Researcher: A tryptophan, set on a helix with a leucine and two arginines, marks this site on a bacterial phospholipase/carboxylesterase/thioesterase domain-containing protein. The design is a 68-residue minibinder.

Target: MTNSERTLEIAGLRTTAVGAPDAPLVVVLLHGYAMRPADLTPFAHSLGVPALFLLPQGPQPSAGGGHGWWDIDAEARNAAVSRGPRDLAEQCPPGLGAARDRVAQFVEAVAAEYPPHCRVVGGFSQGGMLSLDFVLRGSSAVDGLILMSASRIARSDWELKRDRLRGLPVFVSHGRADQDLAFTAGEALRDFVLAGGAEVSWLPFDGGHEIPLVVWRALRKFLGALLRCSRKETRLAAPVHRCDQRHNPRS

Starting binder: SDDDDDDDLKLVVDAFDKNAKFIGSFIIPFKKVKMMTMKELKKLILALAEKLGHYPDGNWYLVLDEVQ

Modelled complex:
Amino acid sequence: MTNSERTLEIAGLRTTAVGAPDAPLVVVLLHGYAMRPADLTPFAHSLGVPALFLLPQGPQPSAGGGHGWWDIDAEARNAAVSRGPRDLAEQCPPGLGAARDRVAQFVEAVAAEYPPHCRVVGGFSQGGMLSLDFVLRGSSAVDGLILMSASRIARSDWELKRDRLRGLPVFVSHGRADQDLAFTAGEALRDFVLAGGAEVSWLPFDGGHEIPLVVWRALRKFLGALLRCSRKETRLAAPVHRCDQRHNPRS
Amino acid sequence: SDDDDDDDLKLVVDAFDKNAKFIGSFIIPFKKVKMMTMKELKKLILALAEKLGHYPDGNWYLVLDEVQ
């Protein structure tokens, strides 16, 4: 998969696209607070799956030229982190509802323009939390969910909708040395989605608040397996094109 | 899988310029780079490419694959 990246606008969001528009898999990845799509494009290029990656830029500018989905009080965050890495389960960000609506509009526009066999939504940190909130409280179904270095938020609201995760493939990764969002918050997030009946792929790793290559490798396997299962479900009366080609990373 | 269980795993790193033109390929033991971020891997590959006289412009990128 060697398509150059390009910029477009989808549902009012500046979006970086990597991959073929007619790919059988569409993957929406939401960046973290104070980041940009450019922080995730190397990852999108490297996964080597037959996918269209869509990397929208969060609409909220932050200090330092990054962007976000909802604002974070930097002084309050720094003070909380000075007492140790955080678990955000009880936080209810005021901008969460508006951010969810933005993602819903984005995903709806993507579904209309790119009607693939398989749709995945996910993100890193704030983008991961937003992705799960969208799946729990939005109106659109997805075929997979990616949660990298995220925490639960709005816990009591999320618990009311947790059964919407039943049968959903969910990838969860978290660094054991994460100094921003505690590893125990990652474990609690894993347990939360398991309790909802999700099919969880869990990757703890020896690192911080980051996306190392071990995550790339595990995520490549997750997306490959998801695509194979999706194709099996859609071929009810179709001729059999069975397992003779597997796997080849060249997709 | 486990971080110690496959010392033979190698990463094929293909580098491309902003126009999707192939620049070069590198084979690296995965265990040496498995905890790098993609940005750190790009820095390593850039240094190697420059030693070979290749100077990628703009938004060059990497595509990764595995070999045994």
């Amino acid at each position: 998969m060697t398509n150059s990246e390009r910029t477009l606008e989808i549902a009012g969001l500046r979006t970086t696209a990597v991959g073929a528009p007619d790919a059988p898999l569409v993957v929406v990845l939401l960046h973290g607070y104070a980041m940009r799509p450019a922080d995730l494009t190397p990852f999108a290029h490297s996964l080597g799956v037959p996918a269209l990656f869509l990397l929208p830029q969060g609409p909220q500018p932050s200090a330092g030229g990054g962007h976000g989905w909802w604002d974070i009080d930097a002084e309050a965050r720094n003070a909380a982190v000075s007492r140790g890495p955080r678990d955000l389960a009880e936080q209810c960000p005021p901008g969460l509802g508006a951010a969810r609506d933005r993602v819903a509009q984005f995903v709806e526009a993507v579904a209309a323009e790119y009607p693939p066999h398989c749709r995945v939504v996910g993100g890193f940190s704030q983008g991961g939390m937003l992705s799960l909130d969208f799946v729990l409280r939005g109106s659109s179904a997805v075929d997979g969910l990616i949660l990298m270095s995220a925490s639960r938020i709005a816990r009591s609201d999320w618990e009311l909708k947790r059964d919407r995760l039943r049968g959903l493939p969910v990838f969860v990764s978290h660094g054991r040395a994460d100094q921003d969002l505690a590893f125990t918050a990652g474990e609690a997030l894993r347990d939360f989605v398991l309790a909802g009946g999700a099919e969880v792929s869990w990757l703890p790793f020896d690192g911080g608040h980051e996306i190392p290559l071990v995550v790339w490798r595990a995520l490549r396997k997750f997306l490959g397996a998801l695509l194979r299962c999706s194709r099996k479900e859609t071929r009810l009366a179709a001729p059999v094109h069975r397992c003779d080609q597997r796997h080849n990373p060249r997709s | 899988s486990d971080d110690d269980d496959d010392d033979d795993l190698k990463l094929v790193v293909d580098a491309f310029d902003k126009n999707a033109k192939f620049i070069g390929s590198f084979i690296i033991p995965f265990k040496k780079v498995k905890m790098m971020t993609m940005k750190e891997l790009k820095k390593l590959i850039l240094a190697l490419a420059e030693k070979l006289g290749h100077y990628p412009d703009g938004n060059w990128y990497l595509v990764l694959d595995e070999v045994q």

Modeller: Structures and outcomes here are all computed, and no experiment supports them. In the starting model, binder loops and a helix cover target Leu213, while a strand runs past target Ser46, Trp216, Arg217 and Arg220.

Researcher: The first round puts p.Leu62Asn into that binder strand. What happens?

Modeller: A large predicted loss. Leu62 hydrogen-bonds through its backbone to target Ser46, but the variant cannot be placed reliably. Asparagine suits strands less well, so it may unsettle that backbone.

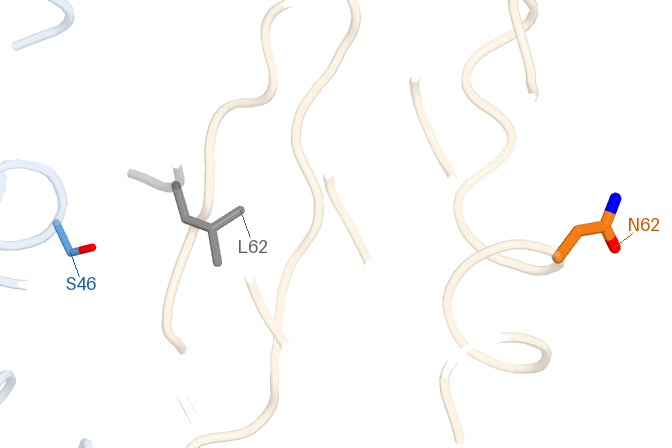
Binder p.Leu62Asn overlaid on the earlier pose near target Ser46, with the old side chain gray, the new one orange and target residues blue. Each close-up shows one of several predicted models, with close polar atoms joined by dashes; the text counts only contacts that most of the models share.

Researcher: What about p.Met35Asp, in a loop?

Modeller: Predicted binding is improved, and this becomes the incumbent. Methionine rests against target Phe205, Asp206, Pro212 and Val214, whereas aspartate only grazes the last three. Elsewhere, binder Asp6 gains a salt bridge to target Arg217, and binder Leu64 a backbone hydrogen bond with target Ser46. The benefit may come from the binder settling differently.

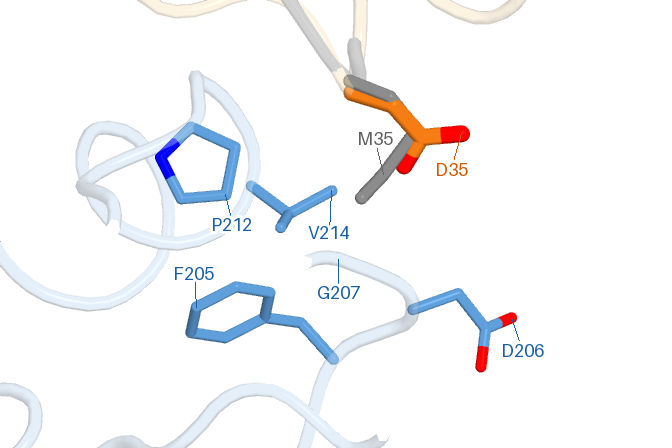
Binder p.Met35Asp near target Phe205, Asp206, Pro212 and Val214.

Researcher: And p.Asp65Glu, in the strand?

Modeller: It scores far below the incumbent. Asp65 forms a salt bridge with target Arg220; with glutamate, the binding arrangement is uncertain. The charge is the same, so side-chain length or local geometry probably matters.

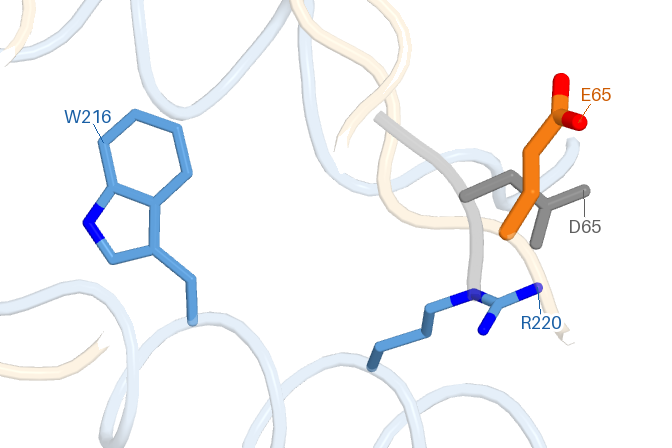
Binder p.Asp65Glu near target Trp216 and Arg220.

Researcher: How does p.Val63Gly + p.Leu64Ile fare there?

Modeller: It underperforms badly in silico. Glycine, like valine, only brushes the target. Ile64 keeps leucine's contacts with target Ser46, Trp216 and Arg220, except for the backbone-to-backbone hydrogen bond with Ser46. Glycine's flexibility or isoleucine's branching could disturb the strand.

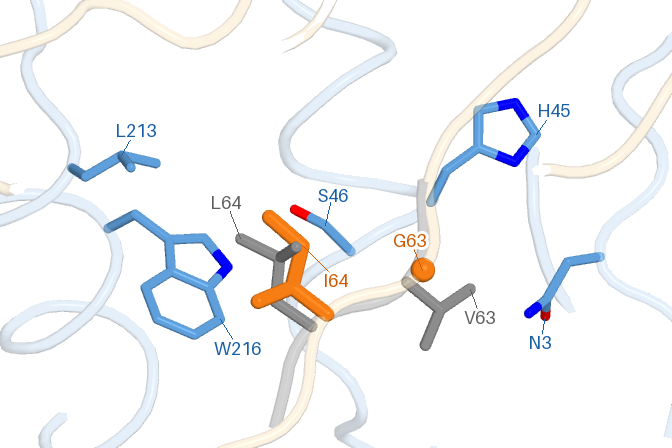
Binder p.Val63Gly + p.Leu64Ile near target His45, Ser46 and Trp216.

Researcher: Next is p.Ala20Asp + p.Met38Ile, in a loop and a helix.

Modeller: Predicted binding is essentially unchanged, so the incumbent stays. Position 20 trades contact with target Met1 for hydrogen bonds to Ser4. Position 38 keeps target Pro42 and Leu213 but exchanges Ser46 for Phe43, and binder Thr37 leaves target Glu210. These shifts may cancel out.

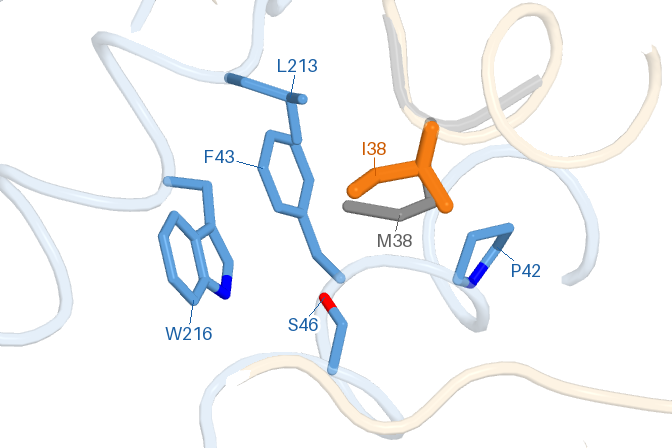
Binder p.Met38Ile near target Pro42, Phe43, Ser46 and Leu213.

Researcher: What follows from p.Val33Ser + p.Leu41Tyr + p.Leu62Val + p.Leu64Arg?

Modeller: A steep predicted loss, with no dependable placement. In the incumbent, Val33 and Leu41 touch target Leu213, Leu62 skims His45 and Ser46, and Leu64 lies against Trp216. Adding polarity over this hydrophobic patch could be costly, as could an arginine near the target's own, but no single cause is isolated.

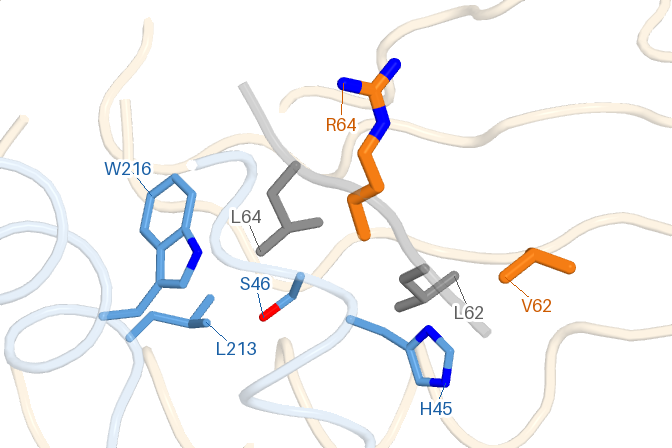
Binder p.Leu62Val + p.Leu64Arg overlaid on the earlier pose near target His45, Ser46, Leu213 and Trp216.

Researcher: And p.Thr37Asp + p.Leu62Ile?

Modeller: The pair is predicted to weaken binding sharply, leaving the complex poorly defined. Loop residue Thr37 contacts target Glu210, which might repel an aspartate. Leu62 makes only light contact, yet asparagine, valine and isoleucine there all appear in losses. It may support the binder's shape, though only asparagine is tested alone.

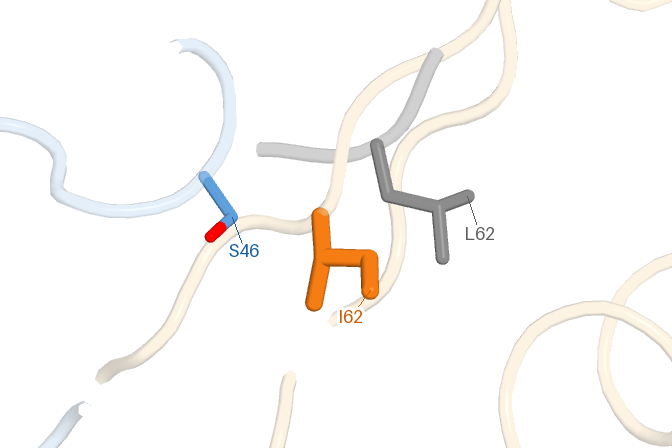
Binder p.Leu62Ile overlaid on the earlier pose near target Ser46.

Researcher: What does p.Lys18Leu + p.Lys34Ile + p.Leu41Met + p.Glu66Tyr do?

Modeller: Predicted binding is greatly reduced, and no convincing pose emerges. Lys18 has no steady target contact, but Lys34 makes backbone hydrogen bonds with target Leu213 and Val214, and Leu41 touches Leu213. Tyrosine cannot reproduce Glu66's salt bridge to target Arg217, which is one possible cause among several.

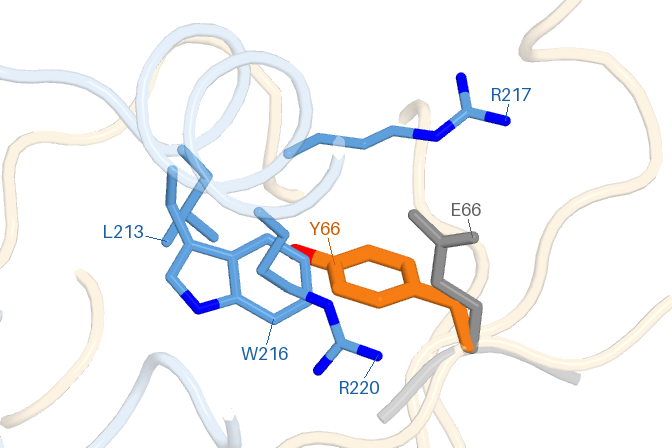
Binder p.Glu66Tyr overlaid on the earlier pose near target Trp216, Arg217 and Arg220.

Researcher: Then p.Leu11Ser + p.Phe30Glu + p.Asp35Tyr + p.Tyr61Leu?

Modeller: This scores well below the incumbent, and its position on the target is unresolved. Leu11 ordinarily meets target Trp216, while Phe30 covers Leu213, Val214 and Arg217. Polar replacements plausibly strip away that hydrophobic cover. Changing Tyr61, against target Asn3 and His45, or enlarging the lightly engaged Asp35 could also contribute.

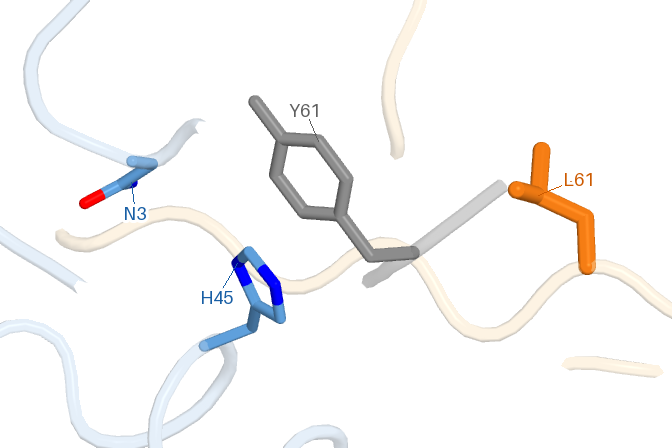
Binder p.Tyr61Leu overlaid on the earlier pose near target Asn3 and His45.

Researcher: How about p.Lys34Phe alone?

Modeller: It heavily underperforms in silico, without a trustworthy pose. Besides its backbone bonds, Lys34 leans on target Val214. Phenylalanine has the same backbone groups, but its ring may crowd the loop out of position. A flexible, unbranched chain may fit best, consistent with the loss involving isoleucine.

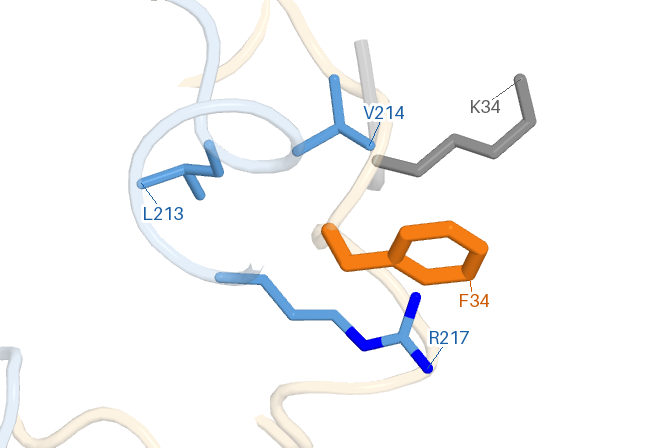
Binder p.Lys34Phe near target Leu213, Val214 and Arg217.

Researcher: What comes of p.Met38Ile + p.Lys42Met, both in the same helix?

Modeller: A predicted gain, and a new incumbent. Ile38 keeps methionine's partners and adds target Phe43. Met42 reaches target Pro42, where lysine has no steady contact. Binder Lys39 also meets Pro42 and forms a salt bridge with target Asp39, and binder Phe30 reaches target Trp216. Binder Leu41 leaves target Leu213, and Glu66 packs less against target Arg217. Better hydrophobic cover around the proline seems a likely explanation. Ile38 also appears in the earlier neutral pair, which hints at a role for Met42 without proving it.

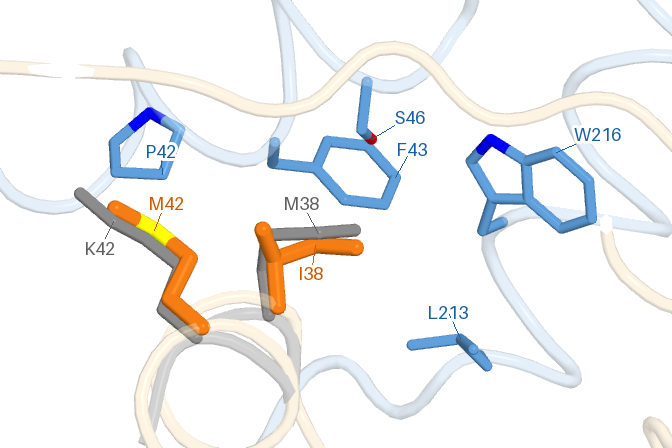
Binder p.Met38Ile + p.Lys42Met near target Pro42, Phe43, Ser46 and Leu213.

Researcher: And p.Asp6Tyr + p.Asp8Gly, in the binder's first helix?

Modeller: Predicted binding is markedly reduced, with no clear docking position. In this incumbent, Asp6 only grazes target Arg217 and Asp8 has no steady partner, so direct contacts explain little. Losing negative charge near the arginine might matter, or glycine might loosen the helix.

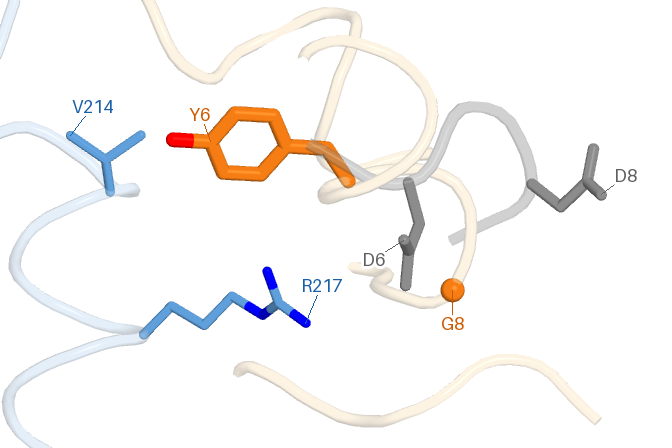
Binder p.Asp6Tyr + p.Asp8Gly overlaid on the earlier pose near target Val214 and Arg217.

Researcher: What about p.Lys21Glu + p.Asp35Asn + p.Lys39Met + p.Ala49Leu?

Modeller: It outperforms the incumbent in silico and replaces it. Positions 21 and 49 have no steady target contact before or after. Asn35 remains peripheral but removes a negative charge near target Asp206. Met39 keeps contact with target Pro42 while giving up the salt bridge to target Asp39. Binder Glu66 gains target Trp216, but packing is lost between binder Phe30 and Trp216, binder Ile38 and Leu213, and binder Leu64 and Ser46. The contacts do not clearly explain the gain or single out a mutation.

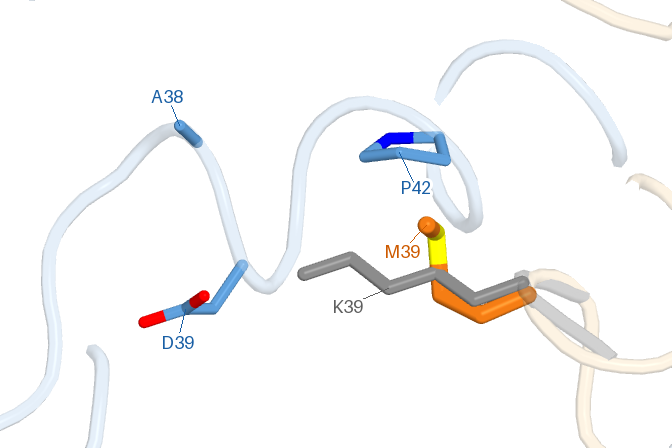
Binder p.Lys39Met near target Ala38, Asp39 and Pro42.

Researcher: Does p.Asn35His change anything?

Modeller: It scores about level with the incumbent, which stays. Histidine brushes target Asp206 and Pro212 as asparagine does, but misses Val214. This edge position seems to tolerate different polar side chains.

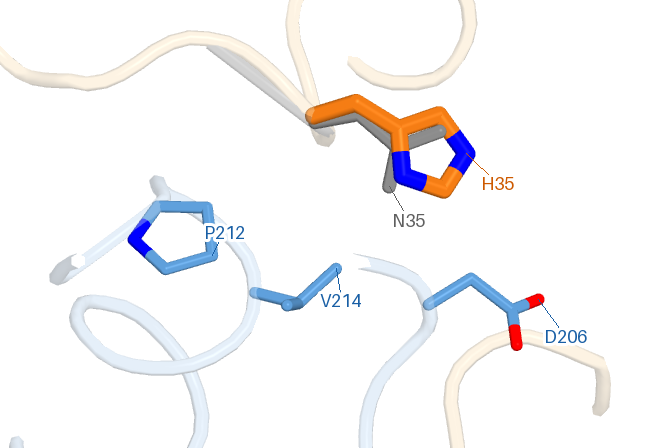
Binder p.Asn35His near target Asp206, Pro212 and Val214.

Researcher: And p.Phe30Gln + p.Val63Ala?

Modeller: That is predicted to weaken binding severely, and the pose becomes uncertain. Glutamine removes the ring lying against target Leu213, Val214 and Arg217. Val63 only skims target His45, Ser46 and Gly48, but may brace the strand. Both mutations echo earlier losses, though neither position is ever changed alone.

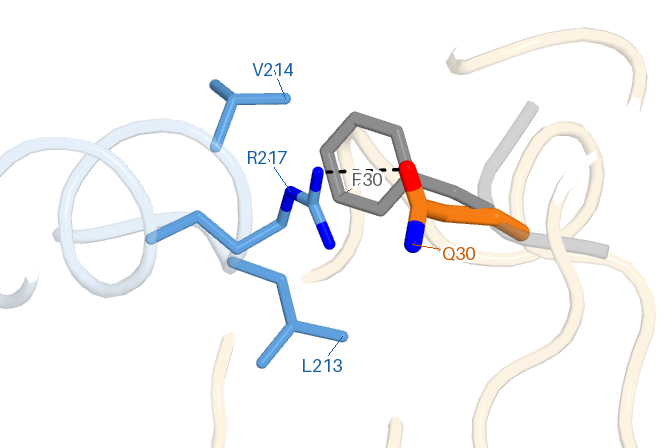
Binder p.Phe30Gln near target Leu213, Val214 and Arg217.

Researcher: Which design comes out best overall?

Modeller: The one carrying p.Lys21Glu + p.Met35Asn + p.Met38Ile + p.Lys39Met + p.Lys42Met + p.Ala49Leu. It shows a large predicted gain over the start, and its interface is modelled confidently.

Final binder: SDDDDDDDLKLVVDAFDKNAEFIGSFIIPFKKVKNMTIMELMKLILALLEKLGHYPDGNWYLVLDEVQ

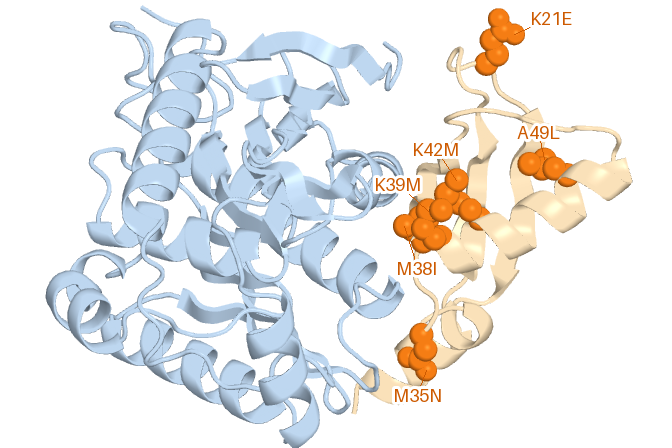
The final complex, with the target pale blue, the binder pale orange and side chains that differ from the start as orange spheres.

Researcher: So what does this target want from a binder?

Modeller: The predictions favor hydrophobic cover over two patches. Binder Leu11, Phe30, Val33 and Leu64 cover the target's Leu213, Val214 and Trp216 region, while binder Ile38, Met39 and Met42 surround target Pro42. Backbone hydrogen bonds run from binder Lys34 and Met36 to the Leu213 region, and from binder Leu62 and Leu64 to target Ser46. The arginines take acidic partners: binder Asp6 and Glu66 for Arg217, and Asp65, specifically aspartate, for Arg220. Position 35 can be polar and lightly engaged.

The clearest changes to avoid are asparagine at binder position 62, phenylalanine at 34 and glutamate at 65. On weaker evidence from combined mutations, the predictions also disfavor polar residues over the Leu213 patch, a smaller side chain at 63 and removing the acids that face the arginines.